# A nanobody against a strand edge of bacterial carbonic anhydrase

This site on a bacterial carbonic anhydrase poses a mixed chemical problem. A strand offers backbone groups for hydrogen bonding, while the helices and turn around it interleave nonpolar patches with charges of both signs. A binder has to cover the nonpolar surface while compensating the polar groups from which it strips water.

Target sequence: MEHLIEGYRVYREKRWPELRALHRSLAQRGQAPQTLVIACADSRVDPATIFNADPGELFVVRNVANLAPPFEEAPGFHGVSAAIEFAVTQLQVQTIVVMGHAQCGGVAAALDDHVRDPHSFLDAWIGLLDTAKERVIHLDGDRHSALEYESIRVTLENLATFPFIQKAMRERDLKLVGMHYGVADGSLELLDTETGDFNPVL

Starting nanobody: EVQLVESGGGLVQPGGSLRLSCTASGMIFILSSMGWYRQAPGNQRELAATIYPGGSTKYADSVKGRFTISRDKNTVYLQMNSLKPEDTAVYYCHLKSNILTLGGDEYWGQGTQVTVSS

The predicted pose of the binder on its target:
């Protein structure tokens, strides 16, 4: 705990003077991010750091393996789905980014052939990767990497099942983006609609 | 490159029917709208029908009730009934992706001629 408070003191001393005017403006007018980022909770893949973003630029949802479930008509306690709804209907973001990454622990868990526990929250959540796993399990080569990319495609497909996303795509040209971040080398790749593959940005 | 392969055009009598089809290659299909635009000689290209992600549709007023757009995965169909001479045009398959890339998000077919004449 003490090192977190010390980190805050450093932020307050070194960063806050430069950010104060921006934060004052955001407090007065409210936030207006143009981008929702769905990213992994992995400690190595913070969207604000990777995108060099200022406060107010991104609305961010983080979870294990950067997933979104398909739309469910009977809402339960769906933190990811509620955040997506808020971003699309209230904040009216112009873009949804799904950012997967190399060496994802959730992908590794999905490829592990352990007997799933029906009472495990983690096992149930990783089950969202079953469709992606079926698409890649028969491939030769690096199945871990293949599942990293396919999970992004499946998450984009799941987003398209939400009625308010369909409406936003139709009425205001809401765009979706698939991205893959290389933890070891800092690379960033984009999903290409023409090939269905990921291509580097640099 | 996304390729749009069109078929089904031709010559038909007034009151007749034609069915156009268009198949797209290499796409995440549920994240795109597909449709048909038409261009008569000397006119601008205009929307005839579009089907959006999630299945909702839009028609030009001039074809509503006579044309029906439908989609099966990467193939879009335009059923054209009760055809009139004013429906004579080149019909272009159109795809617009909701996936943002460094490249383009809009693609066109080569066009297929529809002629409604006695």
């Amino acid at each position: 705990m003490e090192h977190l408070i010390e980190g805050y003191r450093v932020y307050r001393e070194k960063r806050w003077p430069e950010l104060r005017a921006l934060h004052r403006s955001l407090a007065q007018r409210g936030q207006a991010p143009q981008t929702l980022v769905i990213a992994c909770a992995d400690s190595r893949v913070d969207p604000a750091t990777i995108f060099n973003a200022d406060p107010g630029e991104l609305f961010v949802v983080r979870n294990v393996a950067n997933l979104a479930p398909p739309f469910e008509e009977a809402p339960g306690f769906h933190g990811v789905s509620a955040a997506i709804e808020f971003a699309v209907t209230q904040l009216q973001v112009q873009t949804i980014v799904v950012m997967g990454h190399a060496q994802c622990g959730g992908v590794a868990a999905a490829l592990d052939d352990h007997v799933r526990d029906p009472h495990s929250f983690l096992d149930a959540w990783i089950g969202l990767l079953d469709t992606a796993k079926e698409r890649v399990i028969h491939l030769d080569g690096d199945r871990h990497s293949a599942l990293e990319y396919e999970s992004i495609r499946v998450t984009l497909e799941n987003l398209a099942t939400f009625p308010f996303i369909q409406k936003a795509m139709r009425e205001r040209d809401l765009k979706l983006v698939g991205m893959h971040y290389g933890v070891a080398d800092g690379s960033l790749e984009l999903l290409d609609t023409e090939t269905g593959d990921f291509n580097p940005v640099l | 490159e996304v390729q749009l392969v069109e078929s089904g055009g031709g010559l038909v009598q007034p009151g007749g029917s034609l069915r156009l089809s268009c198949t797209a290659s290499g796409m995440i299909f549920i994240l795109s709208s597909m449709g048909w635009y038409r261009q008569a000689p000397g006119n601008q290209r205009e929307l005839a029908a579009t089907i959006y992600p999630g299945g909702s549709t839009k028609y030009a007023d001039s074809v509503k009730g006579r044309f029906t757009i439908s989609r099966d995965k990467n193939t879009v169909y335009l059923q054209m009934n009760s055809l009139k001479p004013e429906d004579t045009a080149v019909y272009y398959c159109h795809l617009k992706s909701n996936i943002l890339t460094l490249g383009g998000d809009e693609y066109w077919g080569q066009g297929t001629q529809v002629t409604v004449s006695s």

All structures here, and every gain, loss or lack of change, are estimated by computation and not measured. Numbering is sequential along each chain and follows no antibody scheme. Cited residues numbered above 150 are the target's, and the rest are the binder's. Each variant is made from the incumbent, the best design so far, and compared with it.

At the start, the binder's CDR3 loop runs along target Lys175 to Val177 and reaches Leu190 to Glu194. CDR1 meets Leu191, Thr193 and the helix bearing Glu157, while CDR2 lies against Met169 and Arg170.

## The CDR3 strand and its surroundings

The first variant has proline in place of Leu100, a CDR3 residue that rests on target Lys175 and Val177 and shares a backbone hydrogen bond with Leu176. Predicted binding is far weaker, and no reliable pose emerges. Proline lacks an amide hydrogen and restricts the backbone, so it probably disrupts the strand pairing.

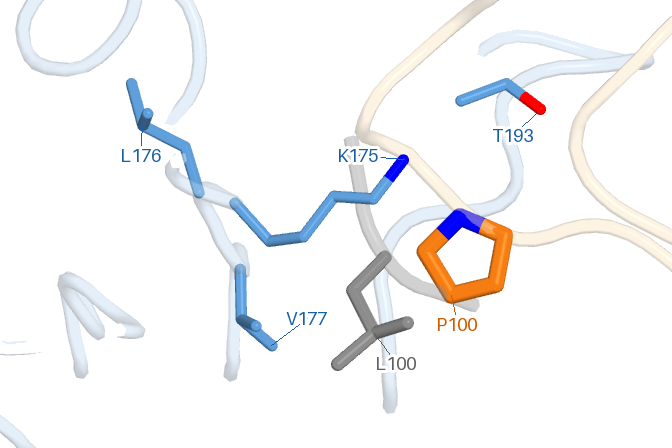
Proline (orange) in place of Leu100 (gray), laid onto the incumbent's pose, with target Lys175, Leu176 and Val177 in blue. In every panel, a dashed line is a polar contact in that particular model; some don't hold up in repeat predictions, and the text doesn't count them.

The next combines arginine in place of Ile28, aspartate in place of Gly54, valine in place of Leu100 and glutamine in place of Leu102. The old residues respectively touch target Leu191, graze Gln166, pair with Leu176 and lean on Leu190. Predicted affinity falls. Val100 keeps the pairing, Arg28 bonds to Thr193 through its backbone, Asp54 forms a salt bridge with Arg170, and Gln102 bonds to the backbone of Pro200 and Leu202. However, binder Leu31 leaves Leu156 and Pro53 leaves Met169. The new polar bonds may not repay the lost nonpolar packing, though no single mutation can be blamed.

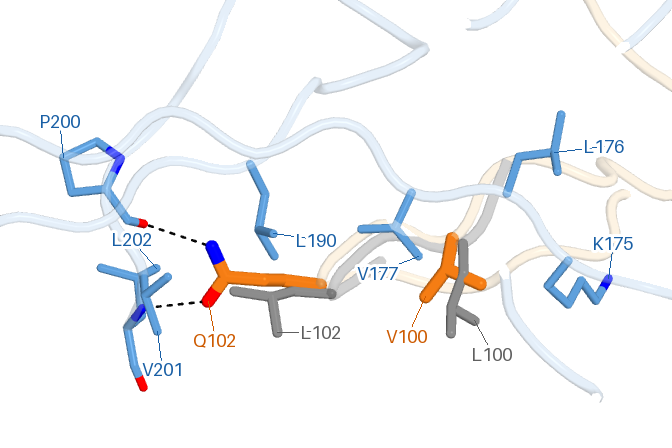
Valine in place of Leu100 and glutamine in place of Leu102, with target Val177, Leu190, Pro200 and Leu202.

Leucine in place of Ile99 reshapes a side chain lying against target Leu176 and Thr193. This is predicted to be helpful, and the variant becomes the incumbent. Leu99 touches Leu191 and Thr193, and neighboring Asn98 gains a hydrogen bond to the Met169 backbone, although Leu31 loses its helix contacts and Tyr107 its bond to Glu194. Moving the branch point outward probably improves the fit toward Leu191.

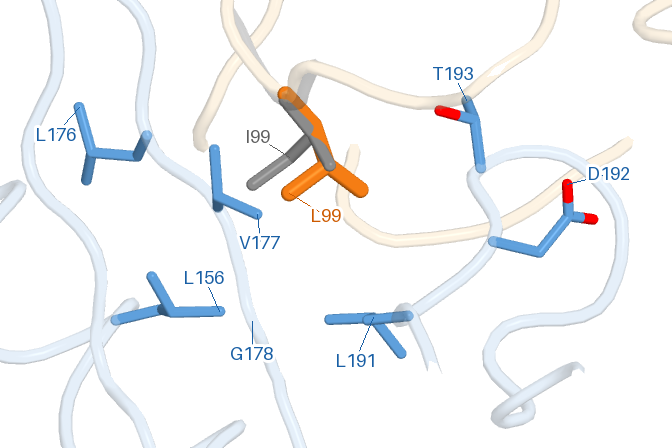
Leucine in place of Ile99, among target Leu176, Leu191 and Thr193.

## Polar contacts around CDR2 and CDR3

One variant carries histidine in place of Tyr52, threonine in place of Ser97, asparagine in place of Asp105 and aspartate in place of Glu106. Tyr52 lies on target Arg170, Ser97 has a backbone hydrogen bond to Lys175, Asp105 forms a salt bridge with that lysine, and Glu106 has no steady partner. The result is far inferior by the score, with no dependable pose. Neutralizing Asp105 is a plausible cause, but it is not tested alone.

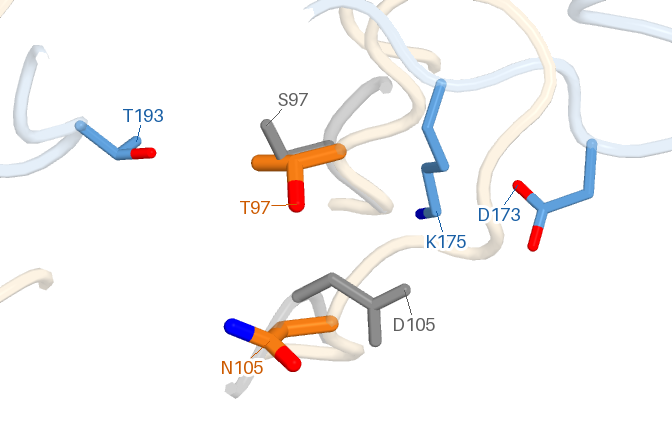
Asparagine in place of Asp105 and threonine in place of Ser97, laid onto the incumbent's pose near target Asp173 and Lys175.

Serine in place of Thr101 removes a methyl group from a residue touching target Asp192 and Thr193. Predicted binding is weaker. Ser101 keeps both contacts and adds a hydrogen bond to Thr193, but binder Ile30 loses Ala160 and Asn98 loses its bond to Met169. In this setting, the local gain may come with an unfavorable shift elsewhere.

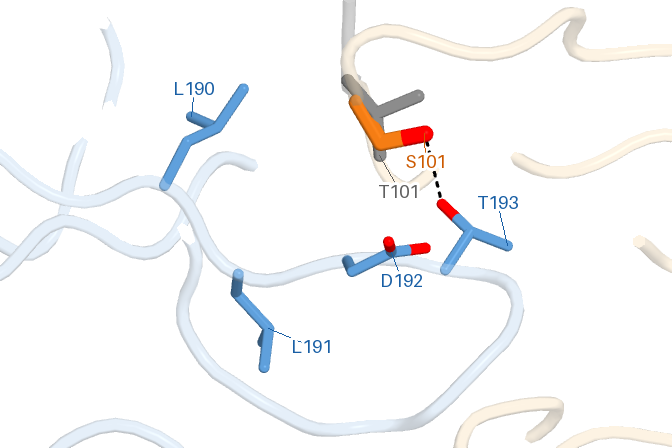
Serine in place of Thr101, beside target Asp192 and Thr193.

Tryptophan in place of Tyr52 enlarges the CDR2 ring lying against target Arg170. The mutation is predicted to be harmful. Trp52 still meets Arg170, and Ser56 now rests against it too, while Ile30 loses Ala160. Either ring can suit an arginine, so the extra bulk may be nudging the binder out of position.

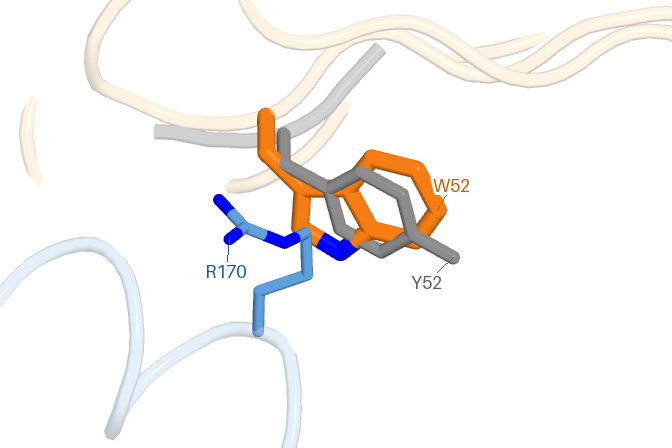
Tryptophan in place of Tyr52, beside target Arg170.

Glutamine in place of Lys96 removes a charge that pairs with target Asp173 but also sits near the like-charged Lys175. Predicted affinity falls. Gln96 only brushes Lys175, which suggests that the salt bridge is worth more than the repulsion costs.

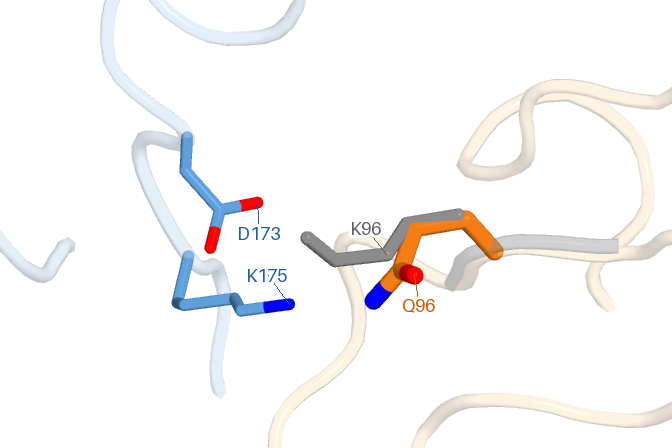
Glutamine in place of Lys96, with target Asp173 and Lys175.

Another variant has tyrosine in place of Ile28, phenylalanine in place of Ile30, glycine in place of Asn98 and isoleucine in place of Leu99. Ile28 touches target Leu191, Ile30 touches Ala160, Asn98 bonds to the backbone of Met169, Leu174 and Leu176, and Leu99 meets Leu191 and Thr193. Predicted affinity falls steeply, and the binder cannot be placed with confidence. Glycine removes the side-chain bonds of Asn98 and may loosen the strand, but the reversal at 99 and the two new rings could also contribute.

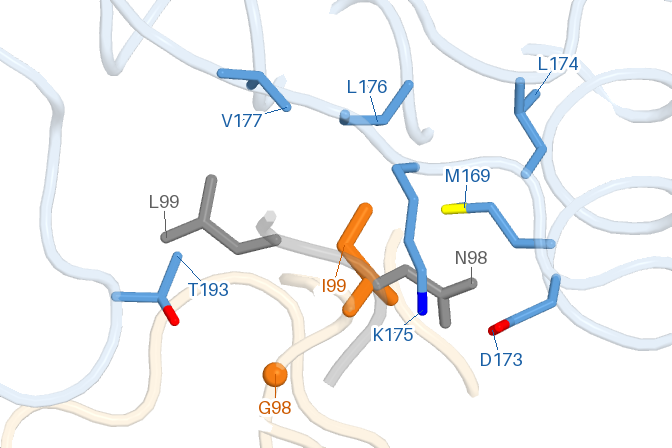
Isoleucine in place of Leu99 and glycine in place of Asn98, with target Met169, Leu174, Leu176 and Thr193.

In CDR2, valine in place of Gly54 comes with arginine in place of Ser56. The glycine grazes target Gln166, and the serine hydrogen-bonds to Arg170. The pair is predicted to be very harmful and yields no trustworthy pose. Arg56 may repel Arg170, or valine may strain a turn that glycine accommodates easily.

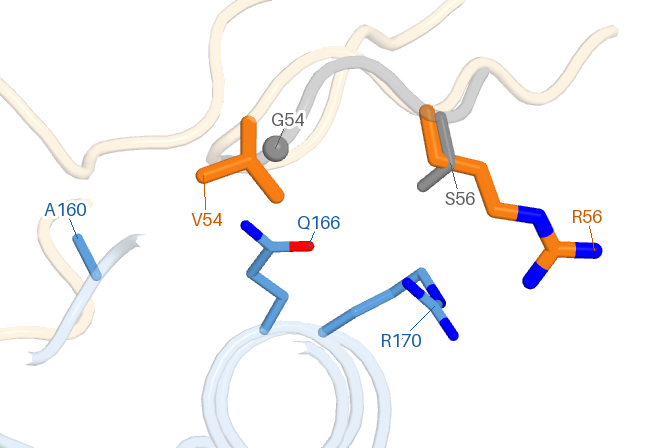
Arginine in place of Ser56 and valine in place of Gly54, laid onto the incumbent's pose near target Gln166 and Arg170.

Aspartate in place of Leu100 and tyrosine in place of Asp105 alter two partners of target Lys175: the leucine covers it and Val177, and Asp105 balances its charge. Predicted binding is much weaker, with no settled pose. Losing the salt bridge and placing a short carboxylate over Val177 are both possible costs, which this variant cannot separate.

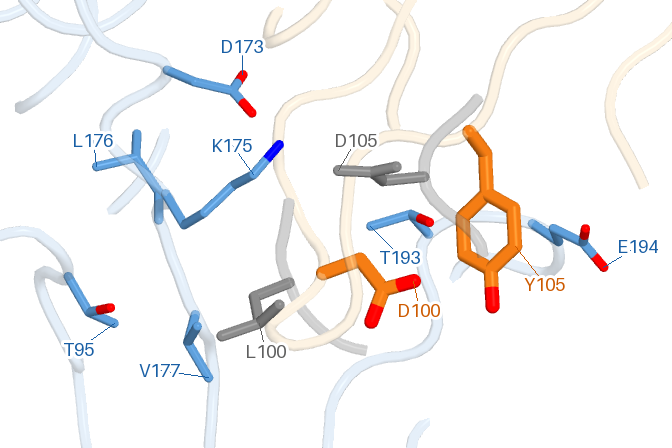
Aspartate in place of Leu100 and tyrosine in place of Asp105, with target Asp173, Lys175 and Val177.

Arginine in place of Tyr52 exchanges the ring on target Arg170 for a flexible cation. By the score this is far inferior, and the pose is uncertain. Repulsion between the arginines is a likely reason, consistent with the milder penalty for uncharged tryptophan.

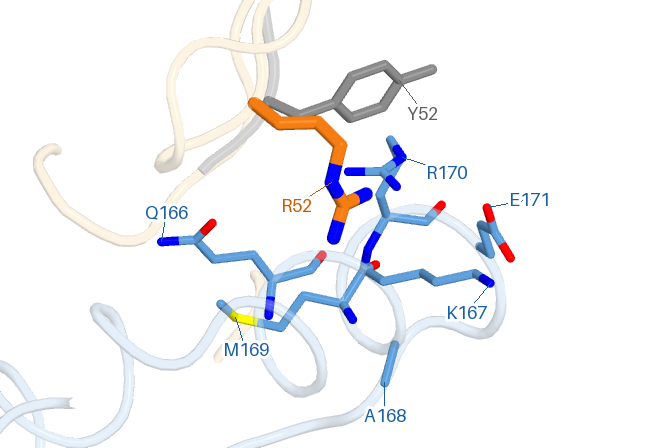
Arginine in place of Tyr52, laid onto the incumbent's pose beside target Gln166 to Glu171.

## CDR1, CDR2 and the helices

Phenylalanine in place of Ile28 and serine in place of Ile30 change the CDR1 residues touching target Leu191 and Ala160, respectively. Predicted affinity rises, and both mutations join Leu99 in the incumbent. Phe28 spreads across Arg153, Leu156 and Leu191 and makes a backbone hydrogen bond with Thr193, while Ser30 only skims Glu157 and Ala160. The ring's wider reach may explain the gain, though the smaller neighbor may be what lets it settle.

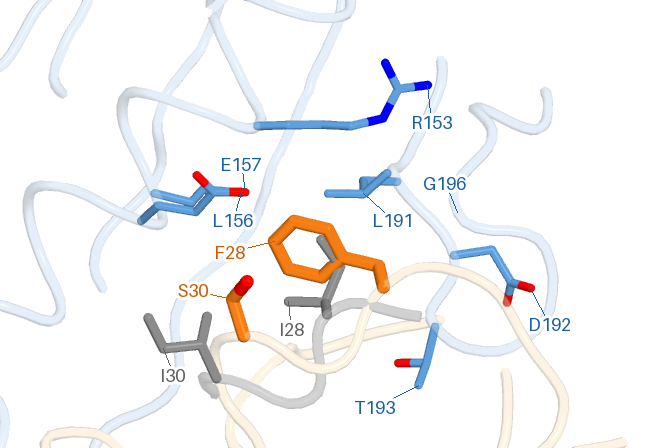
Phenylalanine in place of Ile28 and serine in place of Ile30, with target Arg153, Leu156, Glu157 and Leu191.

Valine in place of Pro53 alters the CDR2 contact with target Met169. It is predicted to be harmless but no real improvement, so the incumbent stays. Val53 also rests on Met169, while binder Thr101 loses Asp192. Either compact nonpolar side chain seems adequate.

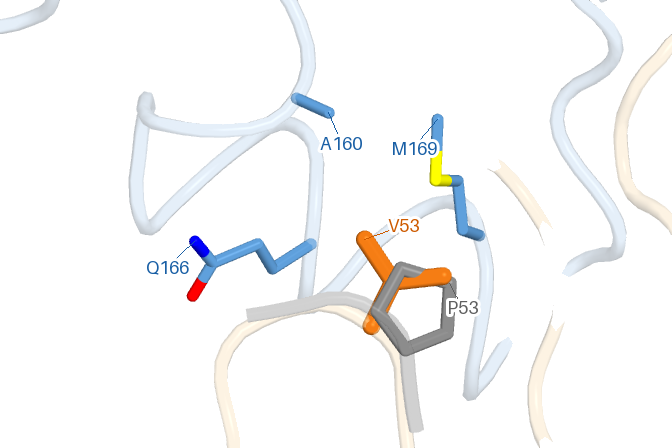
Valine in place of Pro53, near target Gln166 and Met169.

Next come isoleucine in place of Phe28, serine in place of Gly54, proline in place of Ser56 and glutamine in place of Asn98. Phe28 covers target Arg153, Leu156 and Leu191, Gly54 grazes Gln166, Ser56 bonds to Arg170, and Asn98 bonds to Met169, Asp173, Leu174 and Leu176. Predicted binding is far weaker. Ile28 shifts to Thr195 and Gly196, Ser54 touches Gln166, and Pro56 meets Arg170 without a hydrogen bond. Of the bonds at 98, only the backbone one with Leu176 survives. Backbone bonding persists at 28 too, so the combined loss of side-chain interactions is the likelier cause.

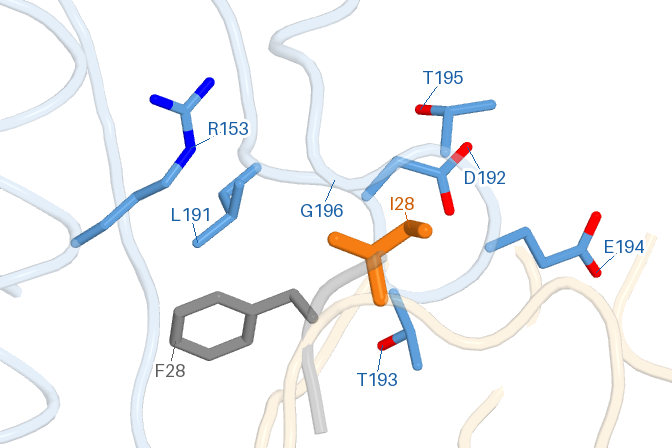
Isoleucine in place of Phe28, with target Arg153, Leu191, Thr195 and Gly196.

## CDR3 between the target's strands

A further variant has valine in place of Pro53, glutamate in place of Leu100, serine in place of Thr101 and serine in place of Gly103. Pro53 touches target Met169, Leu100 covers Lys175 and Val177, Thr101 meets Asp192, and Gly103 has no lasting contact. It is superior by the score, and all four mutations enter the incumbent.

Val53 stays on Met169, and Glu100 gives up Val177 but keeps Lys175 and the Leu176 pairing. Ser101 hydrogen-bonds to the backbone and side chain of Thr193, and Ser103 bonds to Asp192 and touches Glu194. In CDR1, Ser30 gains a bond to Glu157 while Phe28 loses Leu156. The added hydrogen bonds plausibly drive the gain. Since Ser101 alone is predicted to be harmful in an earlier incumbent, its value probably depends on its neighbors.

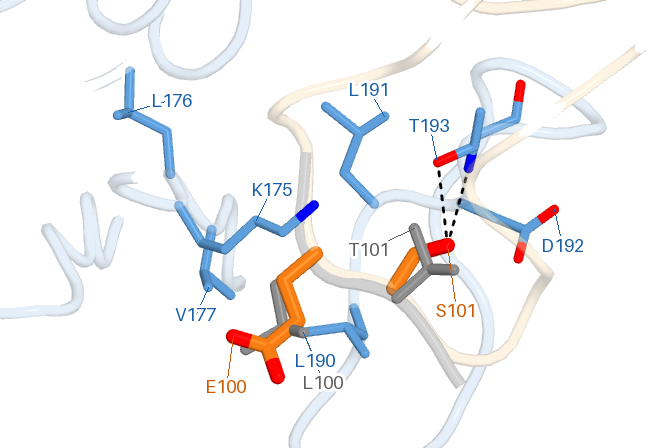
Glutamate in place of Leu100 and serine in place of Thr101, with target Lys175, Leu176, Asp192 and Thr193.

Tyrosine in place of Leu99 introduces a ring where leucine meets target Leu191 and Thr193. Predicted affinity falls sharply. Tyr99 keeps those contacts, adds Leu176 and Val177, and bonds to the backbone of Gly178 and Leu191. Meanwhile CDR1 rearranges: Met27 takes over the Thr193 backbone bond from Phe28, and Ser30 loses Glu157. The ring may displace CDR1, though its own richer contacts do not explain so large a loss.

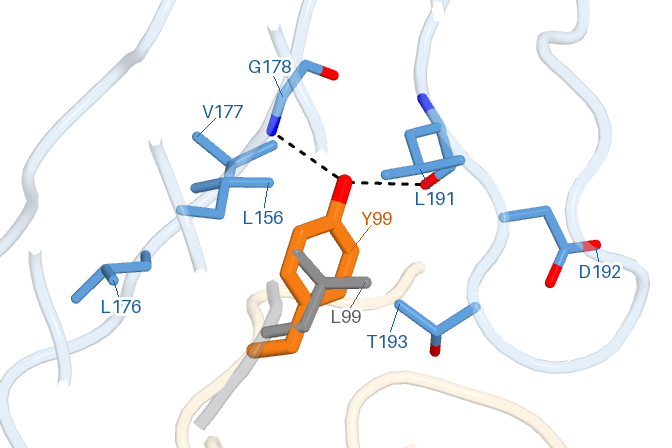
Tyrosine in place of Leu99, among target Leu176, Gly178, Leu191 and Thr193.

## The whole interface

The best design carries Phe28, Ser30, Val53, Leu99, Glu100, Ser101 and Ser103. It is far superior to the start by the score, and its interface is predicted with confidence.

Final sequence: EVQLVESGGGLVQPGGSLRLSCTASGMFFSLSSMGWYRQAPGNQRELAATIYVGGSTKYADSVKGRFTISRDKNTVYLQMNSLKPEDTAVYYCHLKSNLESLSGDEYWGQGTQVTVSS

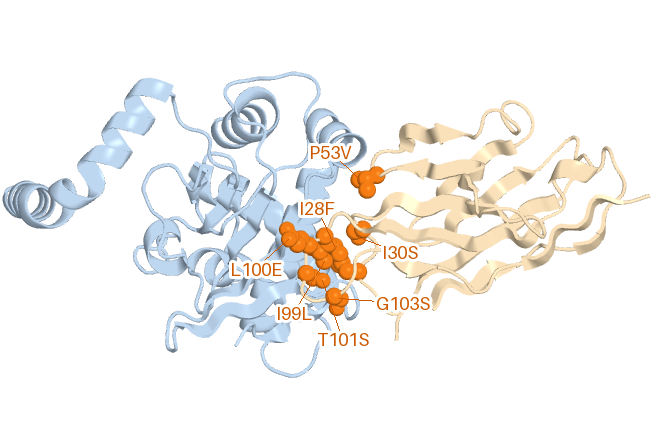
The final complex, with the target pale blue, the binder pale orange and side chains that differ from the start as orange spheres.

The predictions favor a CDR3 whose backbone pairs with target Leu176 through positions 98 and 100. Asparagine at 98 adds bonds to the neighboring target backbone, and leucine at 99 fares better than isoleucine or tyrosine. Position 100 can hold leucine or, with its accompanying mutations, glutamate. Lys96 and Asp105 complement target Asp173 and Lys175, while serines at 101 and 103, favored as part of a group, supply hydroxyls to Thr193 and Asp192.

On the flanks, the predictions favor phenylalanine at 28 together with serine at 30, a compact nonpolar residue at 53 against Met169, and Tyr52 and Ser56 beside Arg170. They argue against proline at 100, larger rings at 52, tyrosine at 99, positive charge facing Arg170 and neutralizing Lys96. Combinations that replace Asn98 or Asp105 also fare poorly. A new contact is best judged alongside whatever the other loops give up for it.